# Shaping an antibody against a death-on-curing protein

The target is a bacterial protein of the death-on-curing family. Its binding site combines helical surface with a loop of polar, aliphatic and aromatic residues.

Target sequence: MNYIDIEFALKVHDMIIEKSGGMAGIKDQGQLESVLTHIQNDIYYPGFEDKLTHLIFSIIQFHMFIDGNKRTSISLGLYFMNLNHYTFADDDFILNMEDIVVGVAEGKITKLELKDLLTQLLK

Starting antibody Fv: VH: QVQLVQSGAEVKKPGASVKVSCKAFGYSFLESVIHWVRQAPGQGLEWVGWIRIDNGDTNYAQKFQGRVTMTRDTSISTAYMELSRLRSDDTAVYYCARFGLSGYEKEIWGQGTMVTVSS VL: DIQMTQSPSSVSASVGDRVTIACRASESNSKFLNWYQQRPGKAPQLLIYAVSSLQSGVPSRFSGSGSGTDFTLTINSLQPEDFATYYCQQNHNNRLTFGGGTKLEIK

The predicted pose of the binder on its target:
Amino acid sequence: MNYIDIEFALKVHDMIIEKSGGMAGIKDQGQLESVLTHIQNDIYYPGFEDKLTHLIFSIIQFHMFIDGNKRTSISLGLYFMNLNHYTFADDDFILNMEDIVVGVAEGKITKLELKDLLTQLLK
Amino acid sequence: QVQLVQSGAEVKKPGASVKVSCKAFGYSFLESVIHWVRQAPGQGLEWVGWIRIDNGDTNYAQKFQGRVTMTRDTSISTAYMELSRLRSDDTAVYYCARFGLSGYEKEIWGQGTMVTVSS
Amino acid sequence: DIQMTQSPSSVSASVGDRVTIACRASESNSKFLNWYQQRPGKAPQLLIYAVSSLQSGVPSRFSGSGSGTDFTLTINSLQPEDFATYYCQQNHNNRLTFGGGTKLEIK
């Protein structure tokens, strides 16, 4: 299992803001470091889908970045999948996830529902 | 308010069983892992096991294999620990706990349940 | 299950002192080594997770370090509220083990 490091996660966000606009920066780097550490704990996150779900959900729900949380959650999710040999067309993942991350941000999609959706996409 | 509330103290005889409950309030119980930790009077902490609430998977310390059963009832947000074939050295305070998931989530411990095993 | 050996079993120190507590695991798993504080009559509280990361709300005078099988908790500038028993705890093969505890007493 290969994991995202904090420096790379911050670079991904910087690139998203550079291309799409919005305010750069992270509200609390400690929260992101905590998430990136805790997904490595197999007691709580035994499957890749558990780890991926927690990563995406936490970036959105804790508003880790000033802007671009939904886009960053998708991009880091895709990178995490690629690190672990889940090869999809990048555009297909982004397209499938656009409405899903909005639903998470609006409270219409629970963490368990997100996990079910991601599990289906990983098949 | 996020909290774990345990059932009351129990006095048991050797050979009996005890079932301690742990009711969760104020958070998504289904997405958690509940740990059980005990502490004999004047002694250190001893991990008993955990239960993953969403699917009921368990893992127990080797010392308790075959004597402990952890279950949950998601409809009432309650976890249970049952310890059978009790002996006097099982006398302890039994805690349930939800450990932090993201490092910034508050770790929550129940108030503890004293189980006394005496003849 | 692994064994966790803490030393010393007790330590007596003065307010303002630096205190170091050691924890040795019988097998290596350095990612998920935690430190807990337990005040008399209270449930334990997490201080340090993942070897060296401070739990939210924990004062910066607490720090953790170590790798492999050897880990330390350091308290800089000891305060009266730091009277407690301290436990290391490790996750190994998805089972947890606590150390035997170190009781910190003010001199």
């Amino acid at each position: 299992m290969n994991y995202i490091d904090i420096e790379f996660a911050l670079k991904v966000h910087d690139m998203i803001i550079e291309k799409s606009g919005g305010m750069a920066g992270i509200k609390d780097q400690g929260q992101l470091e905590s998430v990136l550490t805790h997904i490595q704990n197999d007691i709580y996150y035994p499957g890749f889908e558990d780890k991926l779900t927690h990563l995406i959900f936490s970036i959105i729900q804790f508003h880790m970045f000033i802007d671009g949380n939904k886009r960053t959650s998708i991009s880091l999710g895709l990178y995490f999948m690629n690190l672990n040999h889940y090869t999809f067309a990048d555009d297909d993942f982004i397209l499938n996830m656009e409405d899903i991350v909005v639903g998470v941000a609006e409270g219409k999609i629970t963490k368990l529902e997100l996990k079910d959706l991601l599990t289906q996409l990983l098949k | 308010q996020v909290q774990l509330v345990q059932s009351g103290a129990e006095v048991k005889k050797p050979g009996a069983s005890v079932k301690v409950s742990c009711k969760a309030f104020g958070y998504s119980f289904l997405e958690s892992v509940i740990h059980w930790v005990r502490q004999a009077p004047g002694q250190g902490l001893e991990w008993v096991g955990w239960i993953r609430i969403d699917n009921g998977d368990t893992n127990y310390a080797q010392k308790f294999q075959g004597r402990v059963t952890m279950t949950r009832d998601t409809s009432i947000s309650t976890a249970y620990m049952e310890l059978s074939r009790l002996r006097s050295d099982d006398t302890a305070v039994y805690y349930c706990a939800r450990f932090g998931l993201s490092g910034y989530e508050k770790e929550i411990w129940g108030q503890g349940t004293m189980v006394t095993v005496s003849s | 299950d692994i064994q966790m050996t803490q030393s010393p079993s007790s330590v007596s120190a003065s307010v303002g002192d630096r205190v170091t507590i050691a924890c040795r695991a019988s097998e290596s798993n350095s990612k998920f080594l935690n430190w807990y504080q337990q005040r008399p009559g209270k449930a334990p509280q997490l201080l340090i997770y993942a070897v060296s990361s401070l739990q939210s709300g924990v004062p910066s005078r607490f720090s953790g370090s170590g790798s492999g099988t050897d880990f330390t908790l350091t308290i800089n500038s000891l305060q009266p509220e730091d009277f407690a028993t301290y436990y290391c705890q490790q996750n190994h093969n998805n089972r947890l083990t606590f150390g035997g505890g170190t009781k910190l007493e003010i001199k």

H: and L: mark the antibody's heavy and light chains, and residues without a prefix belong to the target. Numbering runs sequentially along each chain. All structures and outcomes here are computed, so each verdict comes from a prediction rather than an experiment.

## 1. What do H:p.Tyr104Phe and L:p.Arg95Leu do?

Predicted affinity decreases sharply from the start. H:Tyr104 originally hydrogen-bonds to Asp28 and rests against Gly30 and Gln31, while L:Arg95 has no stable contact. The variant cannot be placed reliably on the target, so contacts do not reveal which swap is responsible.

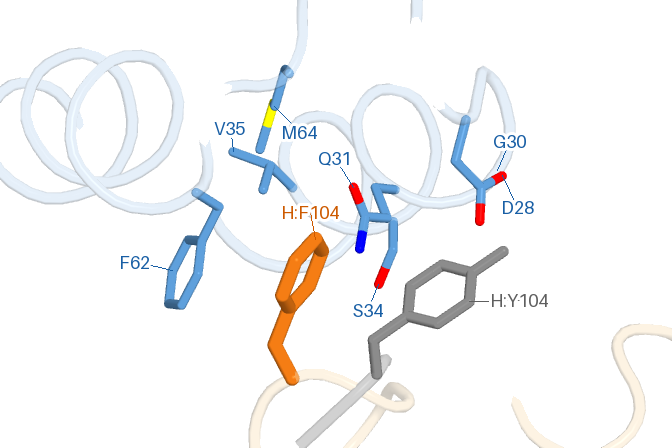
H:p.Tyr104Phe near Asp28 and Gln31, with the old side chain gray, the new one orange and target residues blue. In every panel, a dashed line is a polar contact in that particular model; some don't hold up in repeat predictions, and the text doesn't count them.

## 2. How do H:p.Arg52Met and L:p.Asn94Asp fare?

They are predicted to be very harmful, leaving no dependable pose, and the start remains the running best. H:Arg52 forms a salt bridge with Asp50 and hydrogen-bonds to the Tyr44 backbone, which a methionine side chain cannot do. L:Asn94 lies against Asp42 and Ile43, so an aspartate there may be repelled by Asp42.

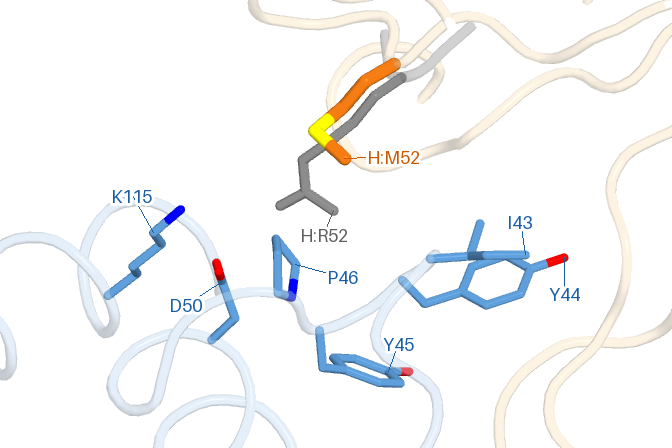
H:p.Arg52Met near Tyr44, Pro46 and Asp50, overlaid on the earlier pose.

## 3. What follows from H:p.Phe99Leu and H:p.Ser102Gly?

Predicted affinity increases, and both swaps enter the running best. The old residues only graze the target, whereas H:Leu99 makes a backbone hydrogen bond to Tyr44 and H:Gly102 makes one to His38. H:Leu101 gains contact with His38, Asn41 and Tyr45, although L:Tyr49 leaves His38. Less bulk and glycine's flexibility may let this loop, CDR-H3, settle closer.

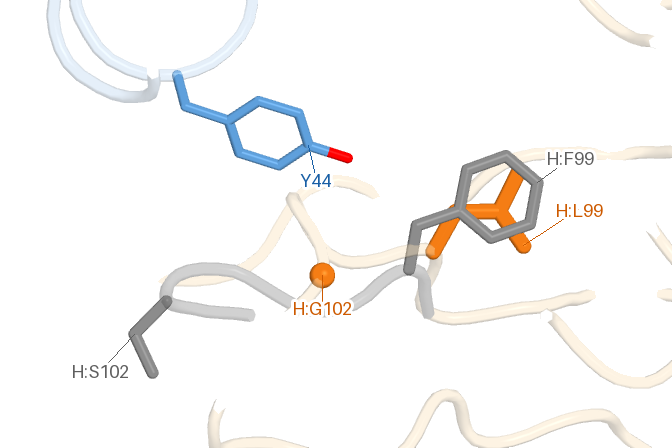
H:p.Ser102Gly and H:p.Phe99Leu with Tyr44, the old binder overlaid on the new pose.

## 4. What about H:p.Tyr104Ser, L:p.Asn91Leu and L:p.Asn94Ser?

This step underperforms the running best in silico. H:Ser104 loses tyrosine's contact with Gln31, and L:Ser94 scarcely reaches Asp42 and Ile43. L:Leu91 still meets Asn41 and Ile43, but its nonpolar side chain gives up the hydrogen bond to Asn41. The bond from L:Lys31 to Gln40 also goes, while L:Phe32 picks up Thr37.

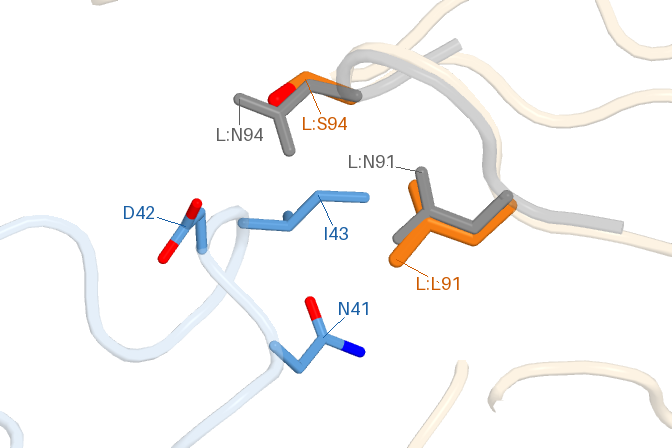
L:p.Asn91Leu and L:p.Asn94Ser beside Asn41, Asp42 and Ile43.

## 5. What happens with H:p.Gly102Ser and L:p.Leu96Val?

Predicted affinity is much lower, and the binding pose becomes uncertain. Restoring serine may disfavor the loop shape that lets H:Gly102 bond to His38. L:Leu96 only brushes Ile43, but shortening it could matter too.

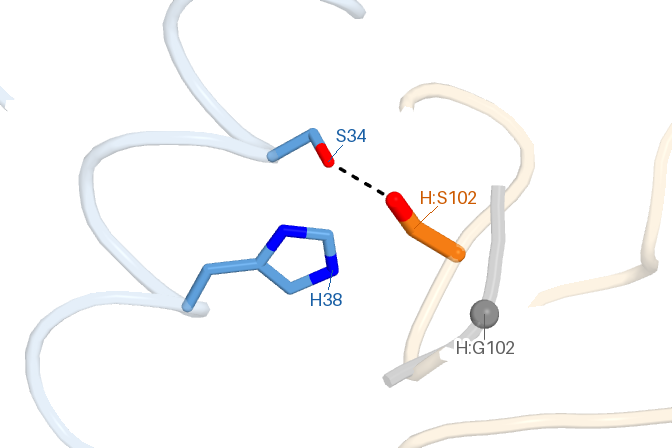
H:p.Gly102Ser beside Ser34 and His38.

## 6. How does the design take H:p.Gly100Leu and L:p.Phe32His?

It underperforms badly in silico, with no reliable placement. H:Gly100 sits at the edge of Tyr44, where leucine may lack room. L:Phe32 lies against Gln40 and Asn41, which the smaller, more polar histidine may cover less well.

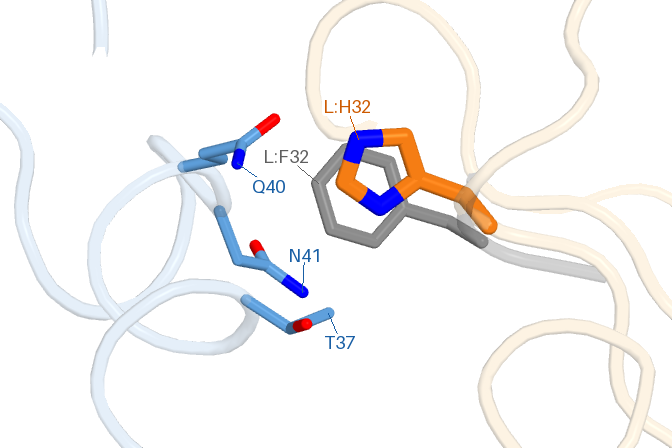
L:p.Phe32His near Thr37, Gln40 and Asn41, overlaid on the earlier pose.

## 7. What comes of L:p.Lys31Leu and L:p.Phe32Asn?

Predicted affinity decreases steeply. No trustworthy pose emerges, but both CDR-L1 swaps plausibly loosen the hold on Gln40. Leucine cannot supply the side-chain hydrogen bond of L:Lys31, and asparagine lacks the broad ring of L:Phe32.

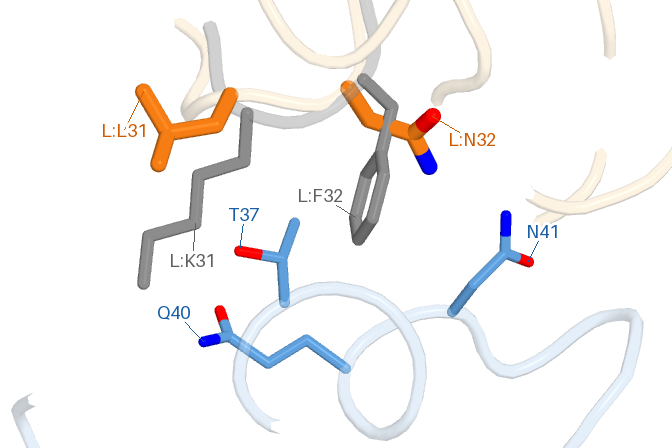
L:p.Phe32Asn and L:p.Lys31Leu near Gln40 and Asn41, overlaid on the earlier pose.

## 8. What is the effect of H:p.Tyr104Thr and L:p.Phe32Thr?

The pair is predicted to be harmful. Threonine seems too short to stand in for either ring: H:Thr104 loses Gln31, and L:Thr32 loses Gln40 and Asn41. The hydrogen bond from L:Asn91 to Asn41 disappears as well.

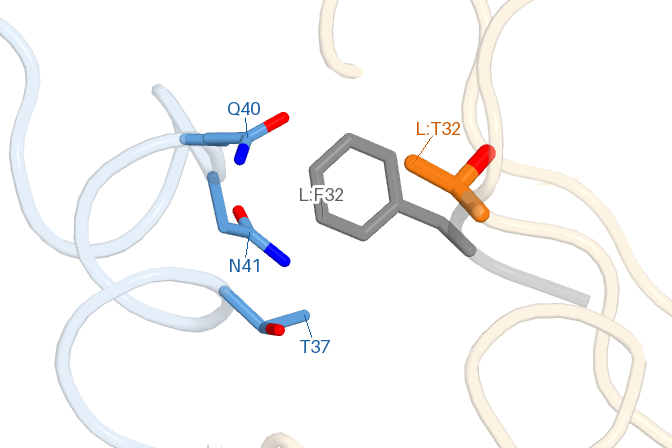
L:p.Phe32Thr with Thr37, Gln40 and Asn41.

## 9. Where do H:p.Arg52Tyr, H:p.Gly100Glu and L:p.Phe32Tyr lead?

Predicted affinity is far lower, and the new contacts cannot be resolved. In the running best, H:Arg52 bonds to the Ile43 backbone and leans on Pro46, an arrangement tyrosine may not reproduce. A new charge near Tyr44, or an extra hydroxyl near Gln40 and Asn41, could also interfere.

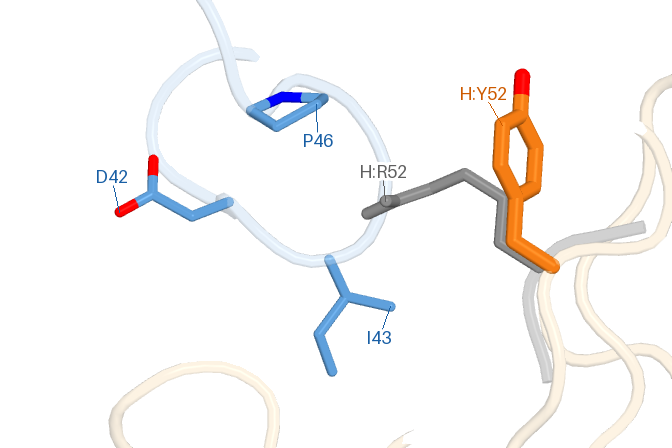
H:p.Arg52Tyr near Ile43 and Pro46, overlaid on the earlier pose.

## 10. How do H:p.Leu101His and L:p.Phe32His compare with the running best?

They underperform it by a wide margin in silico, without a credible pose. H:Leu101 nestles among His38, Asn41, Tyr44 and Tyr45, a largely aromatic patch that may prefer leucine to polar histidine. The ring against Gln40 and Asn41 changes at the same time.

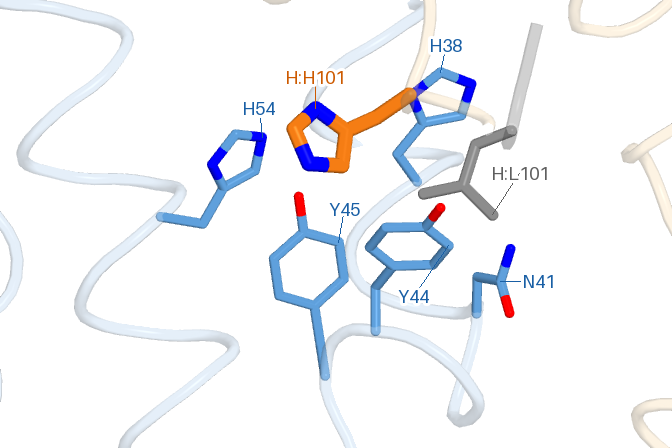
H:p.Leu101His among His38, Asn41, Tyr44 and Tyr45.

## 11. What do H:p.Trp50Tyr, H:p.Arg52Met and H:p.Tyr104Asn bring?

The trio is predicted to be strongly harmful, so the step 3 design stays the running best. Smaller side chains may weaken the contacts of H:Trp50 with Ile43 and H:Tyr104 with Gln31, while methionine cannot replace arginine's bond to the Ile43 backbone. No dependable pose is available to confirm this.

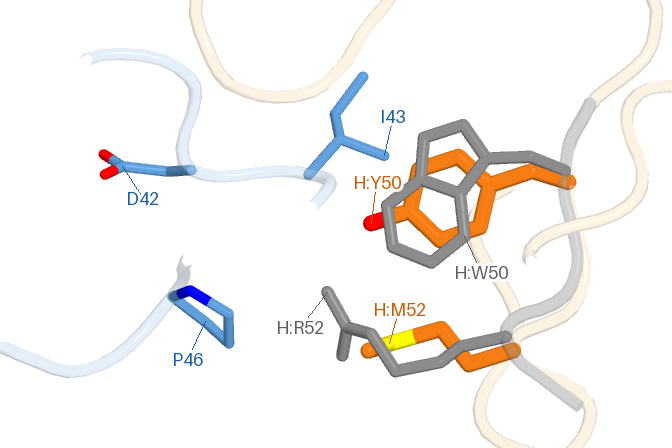
H:p.Arg52Met and H:p.Trp50Tyr near Ile43 and Pro46, overlaid on the earlier pose.

## 12. What about H:p.Tyr104Gln and L:p.Asn91Glu?

Predicted affinity is higher, and both swaps are carried forward. L:Glu91 keeps asparagine's hydrogen bond to Asn41 and contact with Ile43, while H:Gln104 only skims Gln31. L:Phe32 gains Thr37, but L:Asn94 leaves Asp42, and the bonds from H:Gly102 to His38 and L:Tyr49 to Ser34 vanish. These contacts do not explain the gain.

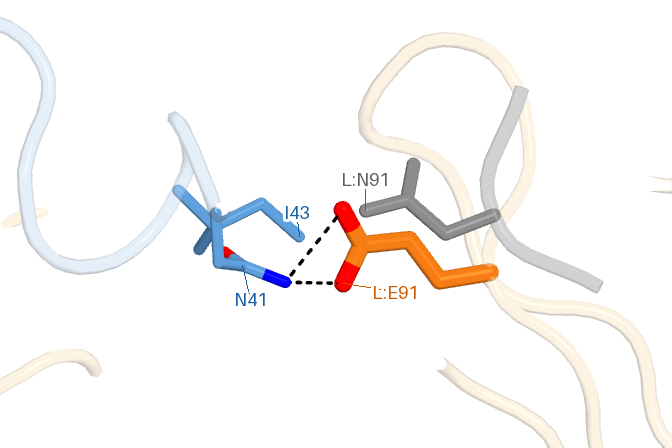
L:p.Asn91Glu beside Asn41 and Ile43.

## 13. What follows from H:p.Leu99Lys, H:p.Leu101Gln and L:p.Phe32Asn?

Predicted affinity decreases greatly, and the pose is no longer clear. H:Leu99 bonds to Tyr44 through its backbone, H:Leu101 fills the neighboring aromatic patch, and L:Phe32 covers Thr37, Gln40 and Asn41. Making all three polar or charged probably sacrifices packing and makes them costlier to bury.

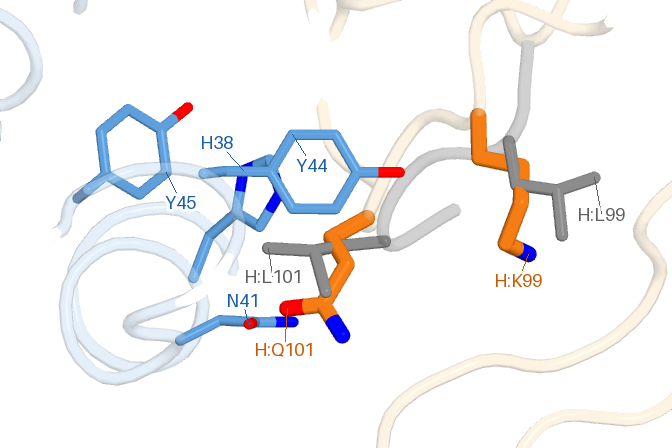
H:p.Leu101Gln and H:p.Leu99Lys near His38, Tyr44 and Tyr45.

## 14. How do H:p.Gln104Phe, L:p.Lys31Gln and L:p.Asn94Leu fare?

Together they outperform the running best in silico, and all three are kept. Where glutamine hardly reaches Gln31, H:Phe104 packs against Gln31, Ser34, Val35, Phe62 and Met64, a partly hydrophobic surface that should suit a nonpolar ring. L:Gln31 retains the hydrogen bond to Gln40 and adds Thr37, and L:Leu94 covers Asp42 as well as Ile43.

Elsewhere, H:Asp54 forms a salt bridge with Lys115, and the backbones of H:Gly100 and H:Gly102 bond to His38 and Ser34, respectively. H:Leu99 loses its bond to Tyr44, H:Val33 leaves Ile43, and H:Leu101 leaves His38. H:Phe104 also appears in the losing step 1, so its value may depend on the surrounding residues, or the companion swap there may be at fault.

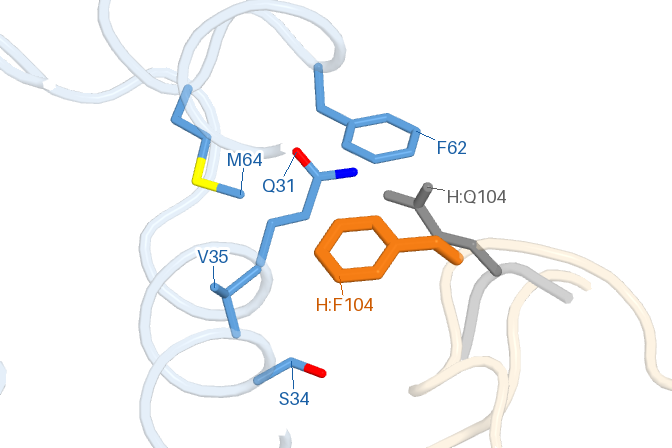
H:p.Gln104Phe with Gln31, Ser34, Val35, Phe62 and Met64.

## 15. What happens with H:p.His35Val, H:p.Leu99Val and L:p.Glu91Thr?

This step is predicted to be very harmful and yields no convincing pose. Valine cannot make the hydrogen bond from H:His35 to Tyr44, and threonine may be too short to keep the one from L:Glu91 to Asn41. H:Leu99 now only grazes Tyr44, so any effect there may be indirect.

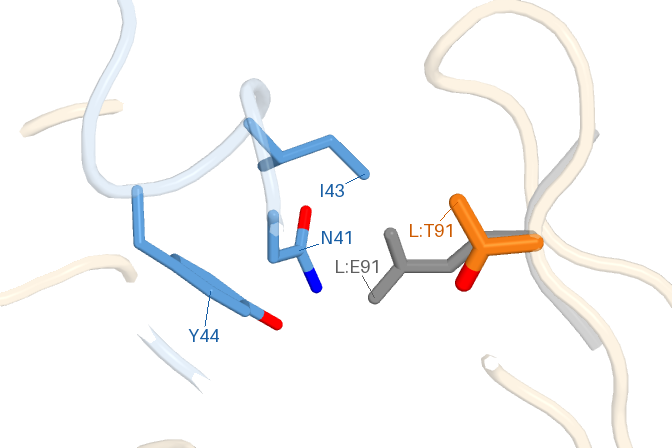
L:p.Glu91Thr near Asn41, Ile43 and Tyr44.

## 16. What comes of H:p.Phe104Tyr, L:p.Glu91Gln and L:p.Leu94Asn?

Predicted affinity is lower. Both light-chain positions keep their partners. H:Tyr104 bonds to Asp28 and stays on Gln31 but leaves Ser34, Val35, Phe62 and Met64, and the loop's backbone bonds rearrange. The hydroxyl may draw the ring away from the hydrophobic surface, though this swap is not tested alone.

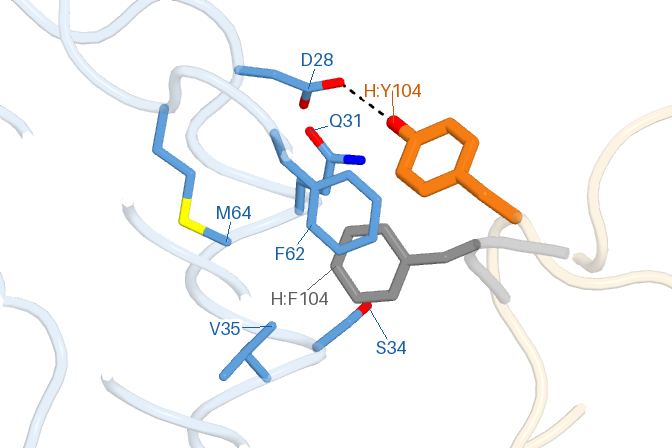
H:p.Phe104Tyr with Asp28, Gln31, Phe62 and Met64.

## 17. What do H:p.Gly100Pro, H:p.Gly102Ser and L:p.Gln31Lys do?

Predicted affinity decreases markedly. H:Pro100 loses the backbone bond to His38, and H:Ser102 loses those to Ser34 and His38, perhaps because the loop relies on glycine's flexibility. L:Lys31 keeps Gln40 but drops Thr37. New contacts, including a backbone bond from H:Gly103 to Ser34, apparently do not compensate.

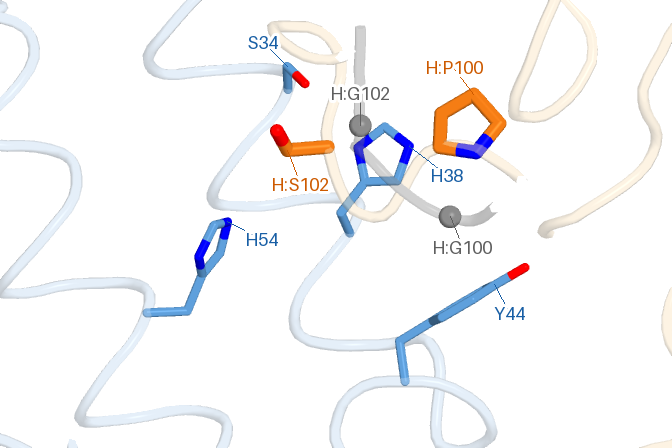
H:p.Gly102Ser and H:p.Gly100Pro near Ser34, His38 and Tyr44.

## What does this target want from a binder?

The overall best is the step 14 design, with a confidently modelled interface and far higher predicted affinity than the start. It carries H:p.Phe99Leu, H:p.Ser102Gly, H:p.Tyr104Phe, L:p.Lys31Gln, L:p.Asn91Glu and L:p.Asn94Leu.

Final design: VH: QVQLVQSGAEVKKPGASVKVSCKAFGYSFLESVIHWVRQAPGQGLEWVGWIRIDNGDTNYAQKFQGRVTMTRDTSISTAYMELSRLRSDDTAVYYCARLGLGGFEKEIWGQGTMVTVSS VL: DIQMTQSPSSVSASVGDRVTIACRASESNSQFLNWYQQRPGKAPQLLIYAVSSLQSGVPSRFSGSGSGTDFTLTINSLQPEDFATYYCQQEHNLRLTFGGGTKLEIK

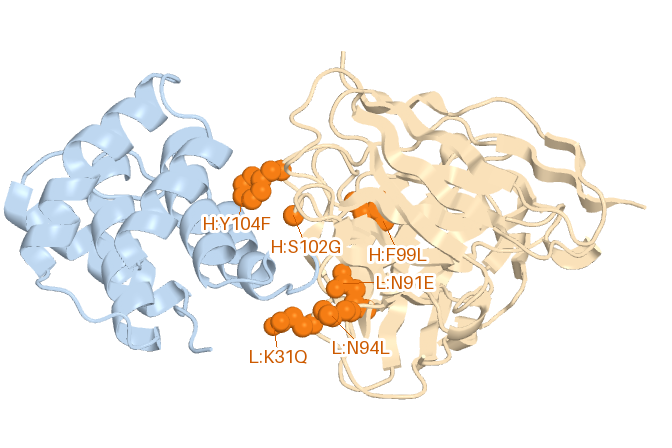
The final complex, with the target pale blue, the binder pale orange and side chains that differ from the start as orange spheres.

Along the target's helix, the predictions favor a CDR-H3 that mixes flexibility with nonpolar bulk. H:Gly100 and H:Gly102 offer backbone bonds to His38 and Ser34, with H:Leu101 between them, and H:Phe104 reaches Val35, Phe62 and Met64.

Around the target's loop, they favor aromatic rings at H:Trp50 against Ile43 and L:Phe32 against Gln40 and Asn41, with L:Leu94 over Asp42 and Ile43. Polar side chains supply hydrogen bonds: H:His35 to Tyr44, L:Gln31 to Gln40 and L:Glu91 to Asn41. H:Arg52 and H:Asp54 complement the charges of Asp50 and Lys115.

Every step combines swaps, so preferences at single positions remain inferences. Within that limit, the predictions argue against replacing H:Arg52 or L:Phe32, making H:Leu101 polar, putting a small polar residue in place of H:Phe104, or adding side chains at H:Gly100 and H:Gly102.